The target is Toxin-like protein 14 from Nephilidae, possibly a single domain of it.

Target sequence: MLLSQNECIDEKGDKHAIGEMWNDNPKCEQMQCIPIDDTLYIEGYGCGKIHPPKPCTVVPGRGIKYPDCCPQIDCPNGAIW

Starting binder sequence: GKSLTREYFVEVTVLVELPDGRQRAVIIPFSIELSEDEEYTDEIVRKHAIARVREELGVENFDVLFVAEENTRWLQKV

Computed backbone of the complex, before any changes:
């Protein structure tokens, strides 16, 4: 056993086992408790930051959890993204 | 503790227009470490991306047409 901890604690105070995955739907993020060398980390994935060209706009995603909840780009003259 | 920080691993595509009207697409990987008091925003990403494009292309003047990050990945030490 090389780890100083054996579980991750998220910002809500909930505990997650090593290897466990969970979602934060309001933030549209997915996390996993992983060890890297002798250190335990929460690895997260979220929606990419996009600065779209005019006249495109950013619209809400249609899903509830990552990645389906990620914002989408709406382009009047066709999709650029 | 004050060790709650996140390291964001960023790969952005930046489309720029040079003064002569030509367009260049540059893919820029970088990382940003933020404390829990700091918010990961599109402005932070744009600022870092523009600085890296200026360095990469060796040009001071260009227009940014498009900045896109595919997804956001981060690590937070437990």
């Amino acid at each position: 056993m090389l780890l100083s901890q054996n579980e991750c604690i998220d910002e809500k105070g909930d505990k997650h086992a090593i290897g466990e995955m969970w979602n934060d739907n309001p933030k549209c993020e997915q996390m996993q408790c992983i060890p890297i060398d002798d250190t335990l980390y929460i690895e997260g994935y979220g929606c990419g930051k996009i600065h779209p060209p005019k006249p495109c706009t950013v619209v809400p995603g249609r899903g509830i959890k990552y990645p389906d909840c990620c914002p989408q780009i709406d382009c009047p003259n066709g999709a650029i993204w | 503790g004050k060790s709650l920080t996140r390291e964001y691993f960023v790969e952005v595509t930046v489309l720029v227009e040079l003064p002569d009207g030509r367009q260049r697409a540059v893919i820029i990987p970088f990382s940003i470490e933020l404390s829990e008091d700091e918010e990961y925003t599109d402005e932070i990403v744009r600022k870092h991306a523009i600085a890296r494009v200026r360095e990469e292309l060796g040009v001071e003047n260009f227009d940014v047409l498009f900045v896109a990050e595919e997804n956001t990945r981060w690590l937070q030490k437990v």

Every structure and every effect on binding described here is a computed estimate, with no measurement behind it.

The first design carries Ile27Asn, and relative to the starting binder, predicted binding is essentially unchanged. Position 27 lies in the binder's second strand, where neither side chain makes steady contact with the target. The starting binder remains the incumbent, the design on which each new one is built.

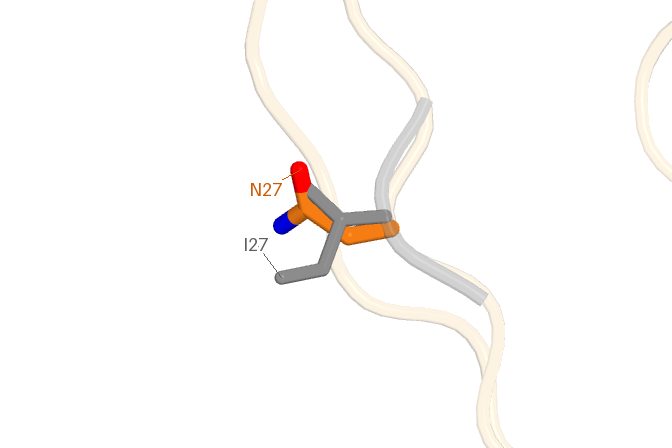
Ile27Asn, with no target residue near enough to draw; close-ups show the old side chain in gray, the new one in orange and target residues in blue. Only one of the repeated predictions is pictured each time, with dashes for its possible hydrogen bonds; the discussion ignores those that don't recur across predictions.

With Arg6His, predicted binding weakens sharply. Arg6, in the first strand, only grazes the target's Glu29, and histidine makes no steady contact. The binder's Trp74 also shifts from the target's Ile42 toward Glu29 and Tyr45. A long, positive side chain may suit this acidic neighbor, although so faint a contact hardly explains so large a loss. Arg6 stays.

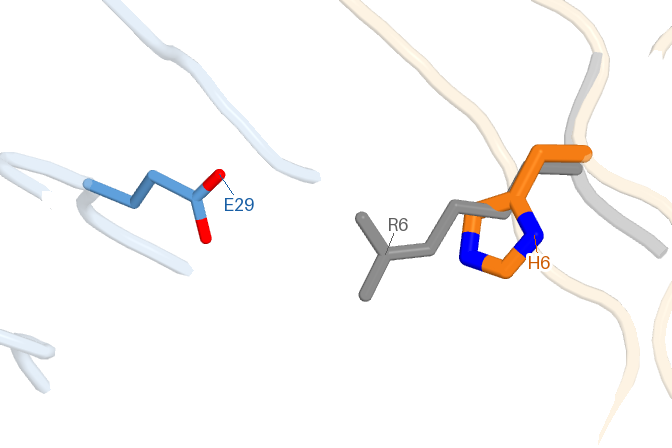
Arg6His near the target's Glu29.

With Leu75Tyr in place, the binder appears, by prediction, to match the incumbent. Leu75, in the fourth strand, rests against the target's Ile36, Tyr41 and Glu43. Tyrosine gives up Tyr41 and hydrogen-bonds to Glu43, which loses its salt bridge to the binder's Arg73, while the binder's Arg6 gains one to the target's Glu29. These exchanges plausibly cancel, and leucine is retained.

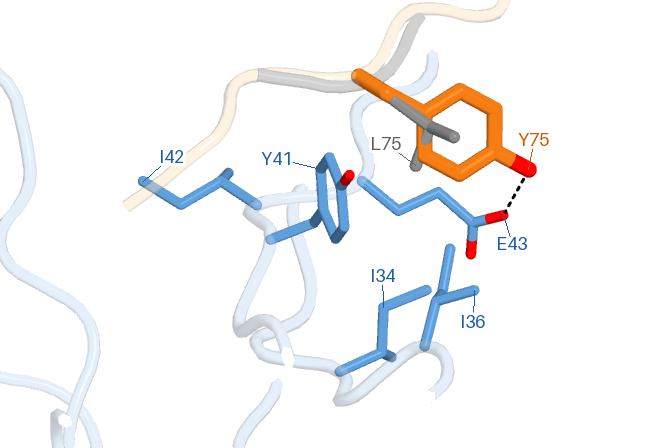
Leu75Tyr beside the target's Ile36, Tyr41 and Glu43.

Val45Asp/Leu75Asn/Gln76Phe probably leaves the binder holding the target far less tightly, and the model finds no reliable arrangement for the pair. In the incumbent, Val45 of the first helix meets the target's Lys49, Leu75 covers a partly hydrophobic patch, and Gln76 pairs its backbone with the target's Ile42. Making two nonpolar contact residues polar could be costly, but the replacements cannot be judged separately. All are dropped.

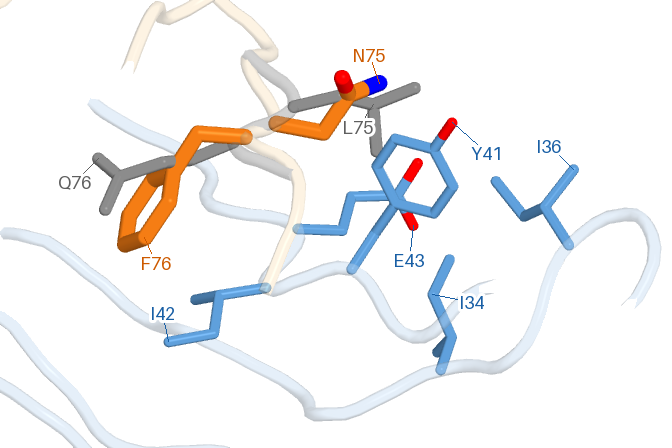
Leu75Asn and Gln76Phe with the target's Ile36, Tyr41, Ile42 and Glu43.

According to the model, Arg6Leu/Val45Ala/Glu70Leu probably impairs recognition of the target severely. Leu6 loses the faint touch on the target's Glu29. Ala45 no longer reaches the target's Lys49, and the binder's Tyr40 loses that contact too. Loop position 70 merely brushes the target's Gly48 either way. Removing Arg6 was damaging on its own and may contribute again. The incumbent stands.

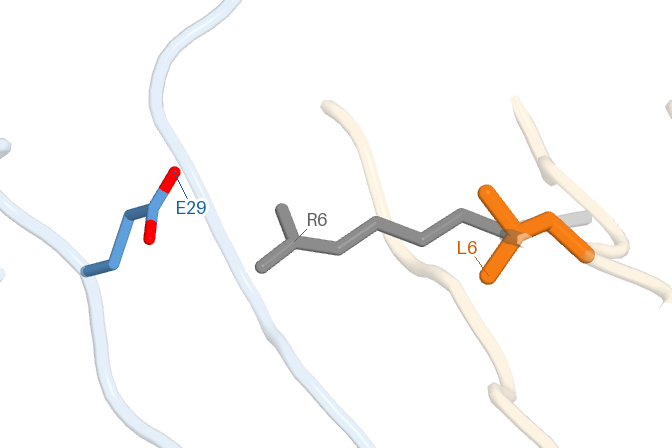
Arg6Leu near the target's Glu29.

For Glu70Ile/Thr72Asn/Trp74Lys, predicted binding deteriorates greatly, with no trustworthy model of the complex. The incumbent's Thr72 and Trp74 pair through backbone hydrogen bonds with the target's Gly46 and Gly44, and the tryptophan ring lies against the target's Met31 and Ile42. Putting a charge on that hydrophobic surface is a likely cause, though it is not isolated here. Nothing is kept.

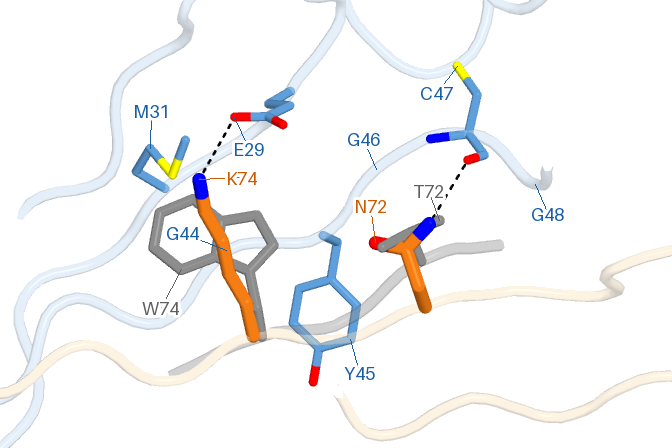
Thr72Asn and Trp74Lys with the target's Met31, Gly44, Gly46 and Cys47.

With Ala68Lys/Trp74Phe/Gln76Met, binding weakens in the prediction. Lys68, in the third strand, still touches the target's Trp81. Phe74 keeps the target's Met31 and Gly44 but trades Ile42 for Glu29 and Tyr45, while Met76 now leans on Ile42. Perhaps more telling, the binder's Val67 and Glu69 lose their backbone hydrogen bonds to the target's His51 and Lys49. A long lysine between them may disturb that pairing. The design is set aside.

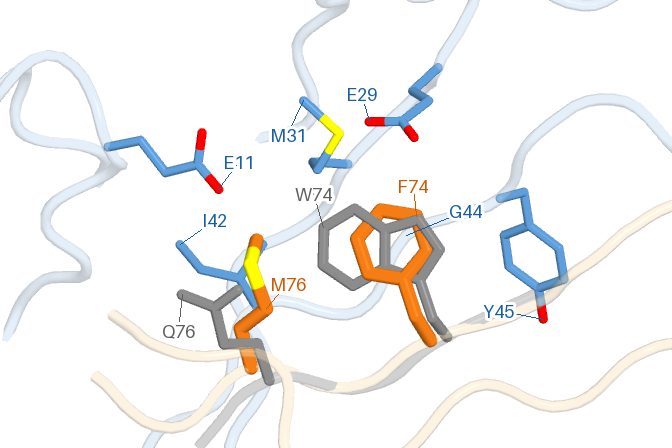
Trp74Phe and Gln76Met with the target's Glu29, Met31, Ile42 and Tyr45.

With Asp42Thr/Val45Leu/Glu69Lys in place, the binder is expected to underperform the incumbent. All three positions meet the target's Lys49. Thr42 also reaches the target's His51, but Leu45 scarcely touches the lysine. Loop residue Glu69 had lain along the target's Gly48 and Lys49, with an extra hydrogen bond to the latter's backbone; Lys69 preserves only the backbone pairing. A positive charge beside Lys49 may be unwelcome, and the incumbent is unchanged.

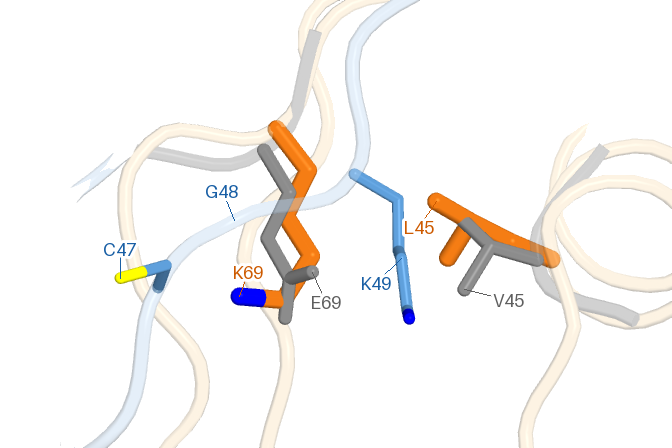
Val45Leu and Glu69Lys beside the target's Gly48 and Lys49.

Asp42Ala, by the model's estimate, leaves the binder gripping the target more tightly. Asp42, in the first helix, rested against the target's Lys49 without forming a salt bridge. Alanine instead contacts the target's His51 and hydrogen-bonds to it through the binder's backbone, and the binder's Val67 also settles against that histidine. A small, uncharged, helix-favoring residue may let the helix sit more comfortably here. This design becomes the incumbent.

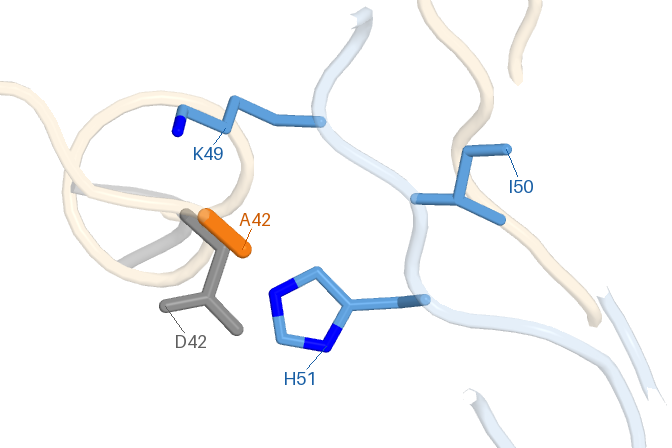
Asp42Ala with the target's Lys49, Ile50 and His51.

The model suggests that Thr41Trp/Val45Asp/Ala68Ser greatly impairs recognition. Loop position 41 and strand position 68 only skim the target before and after. Asp45 loses valine's contact with the target's Lys49, and the binder's Arg46 and Val67 no longer lie against the target's His51. Opposite charge evidently does not ensure contact; the lysine's hydrocarbon stem may prefer a nonpolar neighbor. These replacements are discarded.

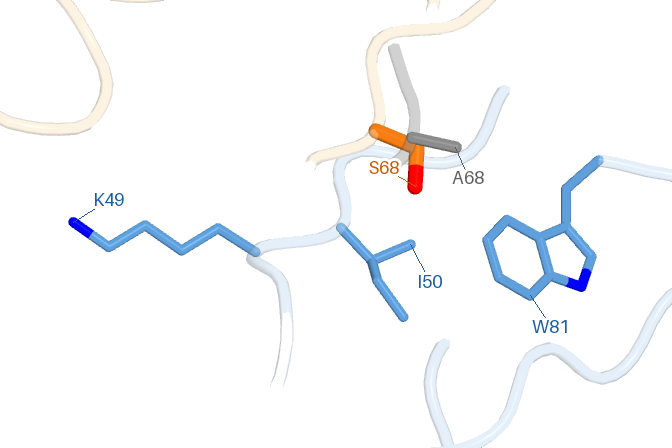
Ala68Ser near the target's Lys49, Ile50 and Trp81.

Next comes Arg46Leu/Phe66Met/Val67Ser; relative to the incumbent, predicted binding improves. Leu46, in the first helix, keeps the contact with the target's His51 without arginine's charge. In the third strand, Met66 retains the target's Pro53 and exchanges Pro52 for Trp81, while Ser67 adds a hydrogen bond to His51 alongside the backbone pairing. The binder's Ala68 now nestles against the target's Ile50 and Trp81. Any of these could help, and all three replacements pass into the new incumbent.

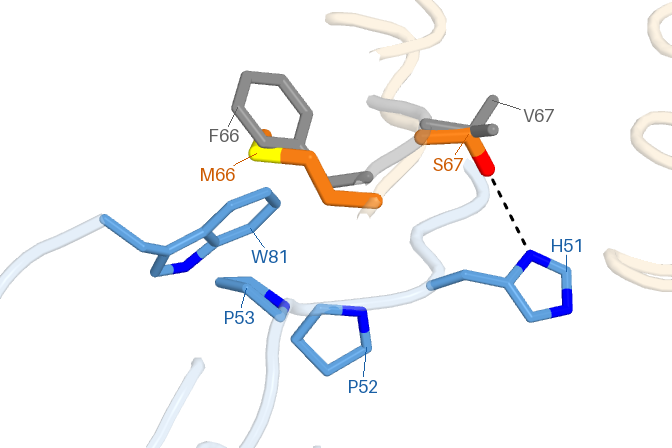
Phe66Met and Val67Ser with the target's His51, Pro52, Pro53 and Trp81.

With Thr41Tyr/Ala68Asp/Trp74Leu, modelled binding declines. Tyr41 of the binder finds no steady partner. Asp68 gives up close contact with the target's Ile50 and Trp81, both poor neighbors for a carboxylate. Leu74 keeps its backbone pairing but no longer reaches the target's Ile42, and the binder's Tyr40 and Val45 lose the target's Lys49. Reduced hydrophobic contact is a reasonable explanation, and none of this is carried forward.

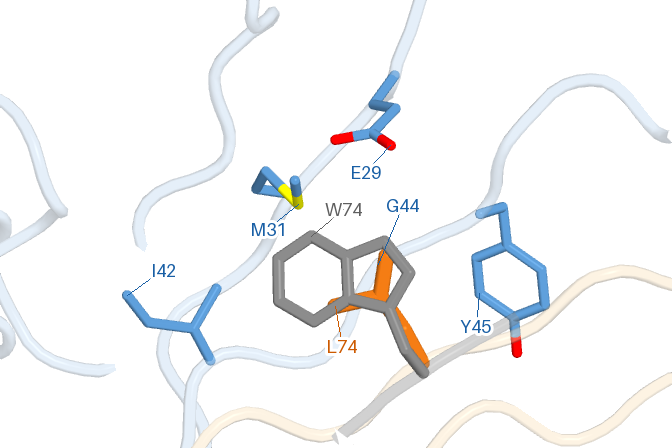
Trp74Leu with the target's Met31, Ile42 and Gly44.

With Glu69Asp in place, the binder is predicted to fall short of the incumbent. Aspartate preserves glutamate's charge, its contacts with the target's Gly48 and Lys49, and its hydrogen bonds. The neighboring binder residue, Ala68, does lose the target's Trp81. The shorter side chain may make the same bonds with poorer geometry, but the contacts offer little explanation. Glu69 stays.

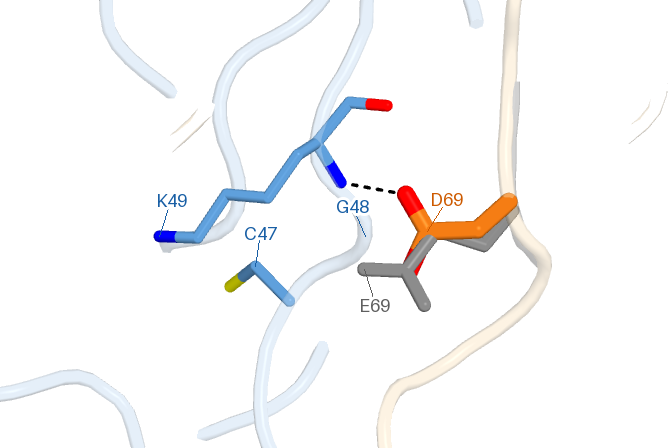
Glu69Asp beside the target's Gly48 and Lys49.

Lys2Asn/Thr72Ala/Gln76Met probably leaves the binder more tightly bound in the model. Position 2, in a loop, has no steady target contact either way. Ala72 gives up threonine's hydrogen bond to the backbone of the target's Cys47 but still pairs with Gly46. Met76 keeps its backbone pairing and lays its side chain against the target's Glu11 and Ile42, and the binder's Val78 also gains Ile42. Better burial of that isoleucine is a plausible benefit, though Met76 also appeared in an earlier losing combination. The whole set is adopted.

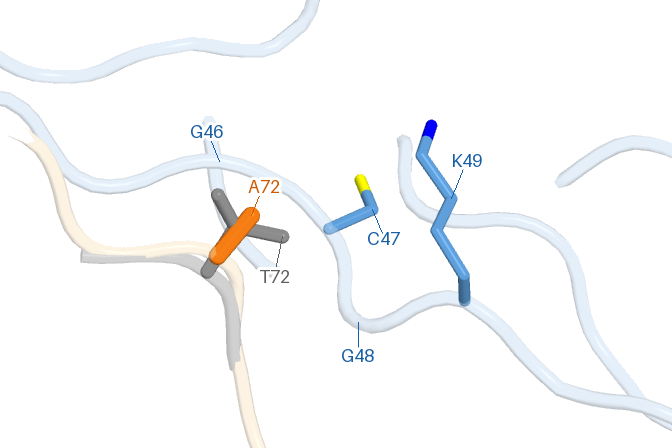
Thr72Ala with the target's Gly46, Cys47 and Gly48.

In the model, Tyr8Lys/Glu70Pro/Arg73Lys probably does serious harm to recognition. Lys8, in the first strand, loses tyrosine's slight touch on the target's Glu29, while Lys73 preserves the salt bridge to the target's Glu43. Pro70 still just skirts the target's Gly48, but around it the binder's Ala68, Glu69 and Asn71 lose packing against the target's Ile50, Lys49 and Tyr45, respectively. Proline's rigid backbone may distort this loop. The incumbent is retained.

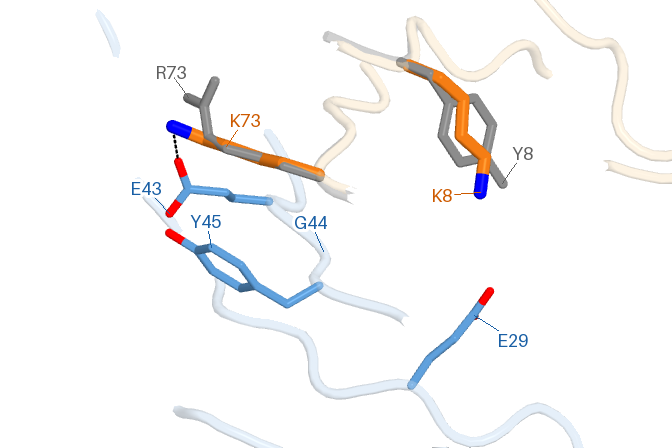
Tyr8Lys and Arg73Lys with the target's Glu29, Glu43 and Tyr45.

For Glu69Asn, predicted binding deteriorates. Asparagine keeps the hydrogen bonds to the target's Lys49 but no longer packs against it, and the binder's Asn71 and Ala72 lose close contact with the target's Tyr45 and Gly46. Taken with the aspartate and lysine designs, this suggests that the position needs both glutamate's reach and its negative charge. Glutamate remains.

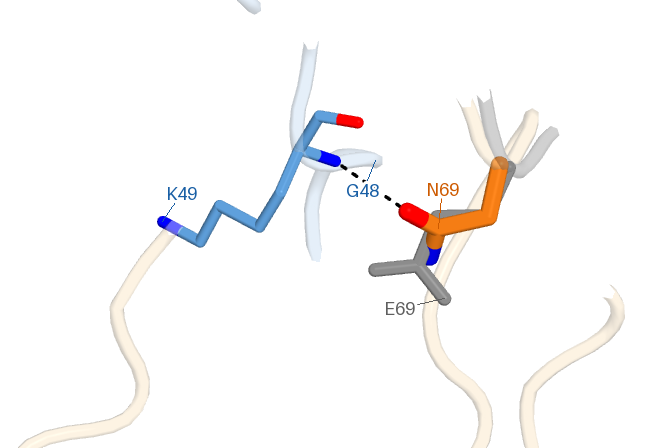
Glu69Asn beside the target's Gly48 and Lys49.

With Tyr40Trp/Ala42Ile/Ala72Glu, binding is computed to weaken. Trp40, in a loop, keeps the contact with the target's Lys49, and Ile42 of the binder spreads across the target's Lys49, Ile50 and His51. Glu72 forms a salt bridge to Lys49 but approaches the target's like-charged Glu29. Meanwhile, the binder's Ser67 loses its extra hydrogen bond to His51, and Ala68 loses Ile50. The larger side chains may displace useful contacts, and they are not kept.

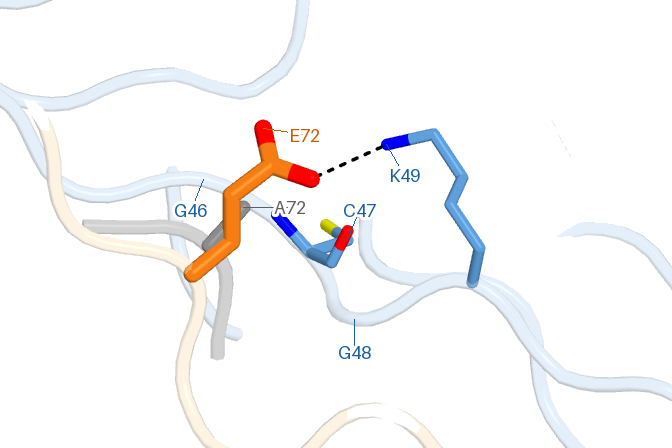
Ala72Glu with the target's Gly46, Cys47 and Lys49.

With Glu69Asp introduced into the present incumbent, the binder again appears to underperform in the prediction. Its contacts with the target's Gly48 and Lys49 are preserved, and nothing changes elsewhere, so the contacts do not explain the loss. The same result in two backgrounds nevertheless supports keeping glutamate.

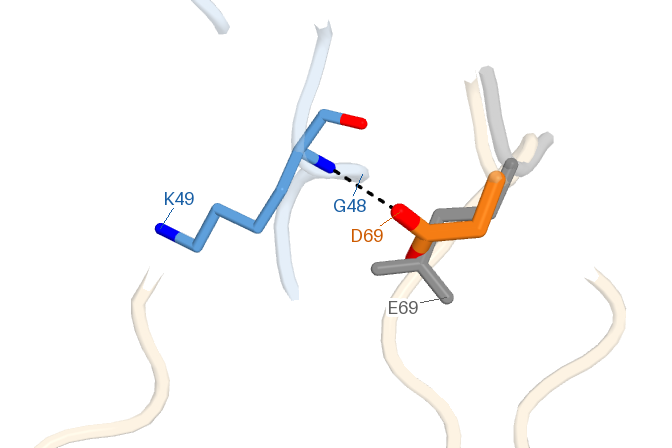
Glu69Asp with the target's Gly48 and Lys49.

Glu60Ser/Asn71Pro/Lys77Arg is expected to leave the binder less tightly attached. Loop position 60 has no steady target contact before or after. Arg77, in the fourth strand, keeps the target's Thr39 and Tyr41 and adds a hydrogen bond to the latter, though the binder's Val78 loses that tyrosine. Pro71 gives up asparagine's contact with the target's Tyr45, and the binder's Ala68 loses the target's Ile50. Proline may again sit poorly in this loop. The incumbent stands.

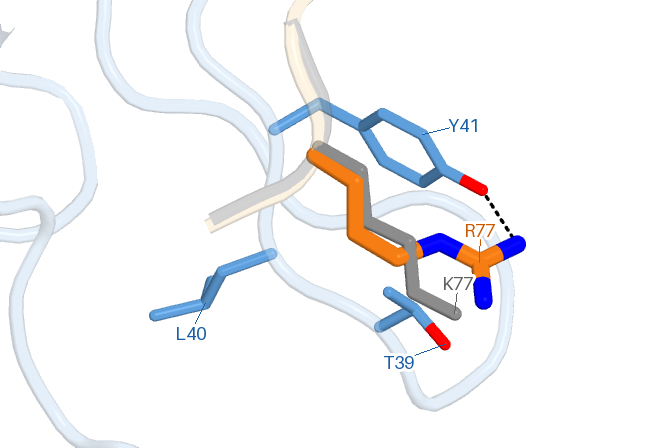
Lys77Arg with the target's Thr39, Leu40 and Tyr41.

The best design overall is therefore Lys2Asn/Asp42Ala/Arg46Leu/Phe66Met/Val67Ser/Thr72Ala/Gln76Met. It is predicted to bind far better than the starting binder, with a confidently modelled interface.

Final binder sequence: GNSLTREYFVEVTVLVELPDGRQRAVIIPFSIELSEDEEYTAEIVLKHAIARVREELGVENFDVLMSAEENARWLMKV

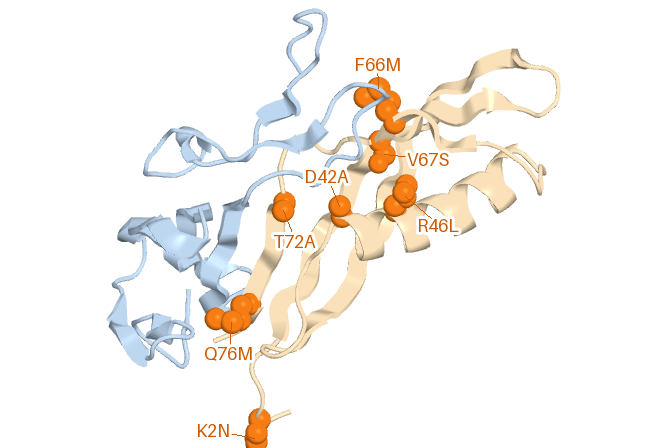
The final complex, with the target in pale blue, the binder in pale orange and side chains that differ from the start as orange spheres.

The predictions favor a binder whose backbone runs along the target from Leu40 to His51, hydrogen-bonding through binder positions 67, 69, 72, 74, 76 and 78. Along this stretch they favor Trp74, Met76 and Val78 around the target's Ile42, with the tryptophan also covering Met31. Binder position 75 accepts leucine or tyrosine against the target's Ile36, while Arg73 meets the target's Glu43 and Lys77 rests on its Tyr41. Of the binder's polar residues, Glu69 beside the target's Lys49 and Arg6 near its Glu29 have the clearest support, since single replacements at either lower predicted binding.

Around the target's Lys49 and His51, the models favor a nonpolar helix face made of Ala42, Val45 and Leu46. The best design also has small residues at binder positions 67, 68 and 72, with serine hydrogen-bonding to the target's His51, and Met66 against the target's Pro53 and Trp81. Among the adopted replacements, only Asp42Ala shows a predicted benefit on its own.

The predictions argue against shortening Glu69 or removing Arg6. More tentatively, because these replacements came in combinations, they disfavor a smaller or charged residue at binder position 74, charge at 45 or 68, bulk at 42 or 72, and proline at 70 or 71.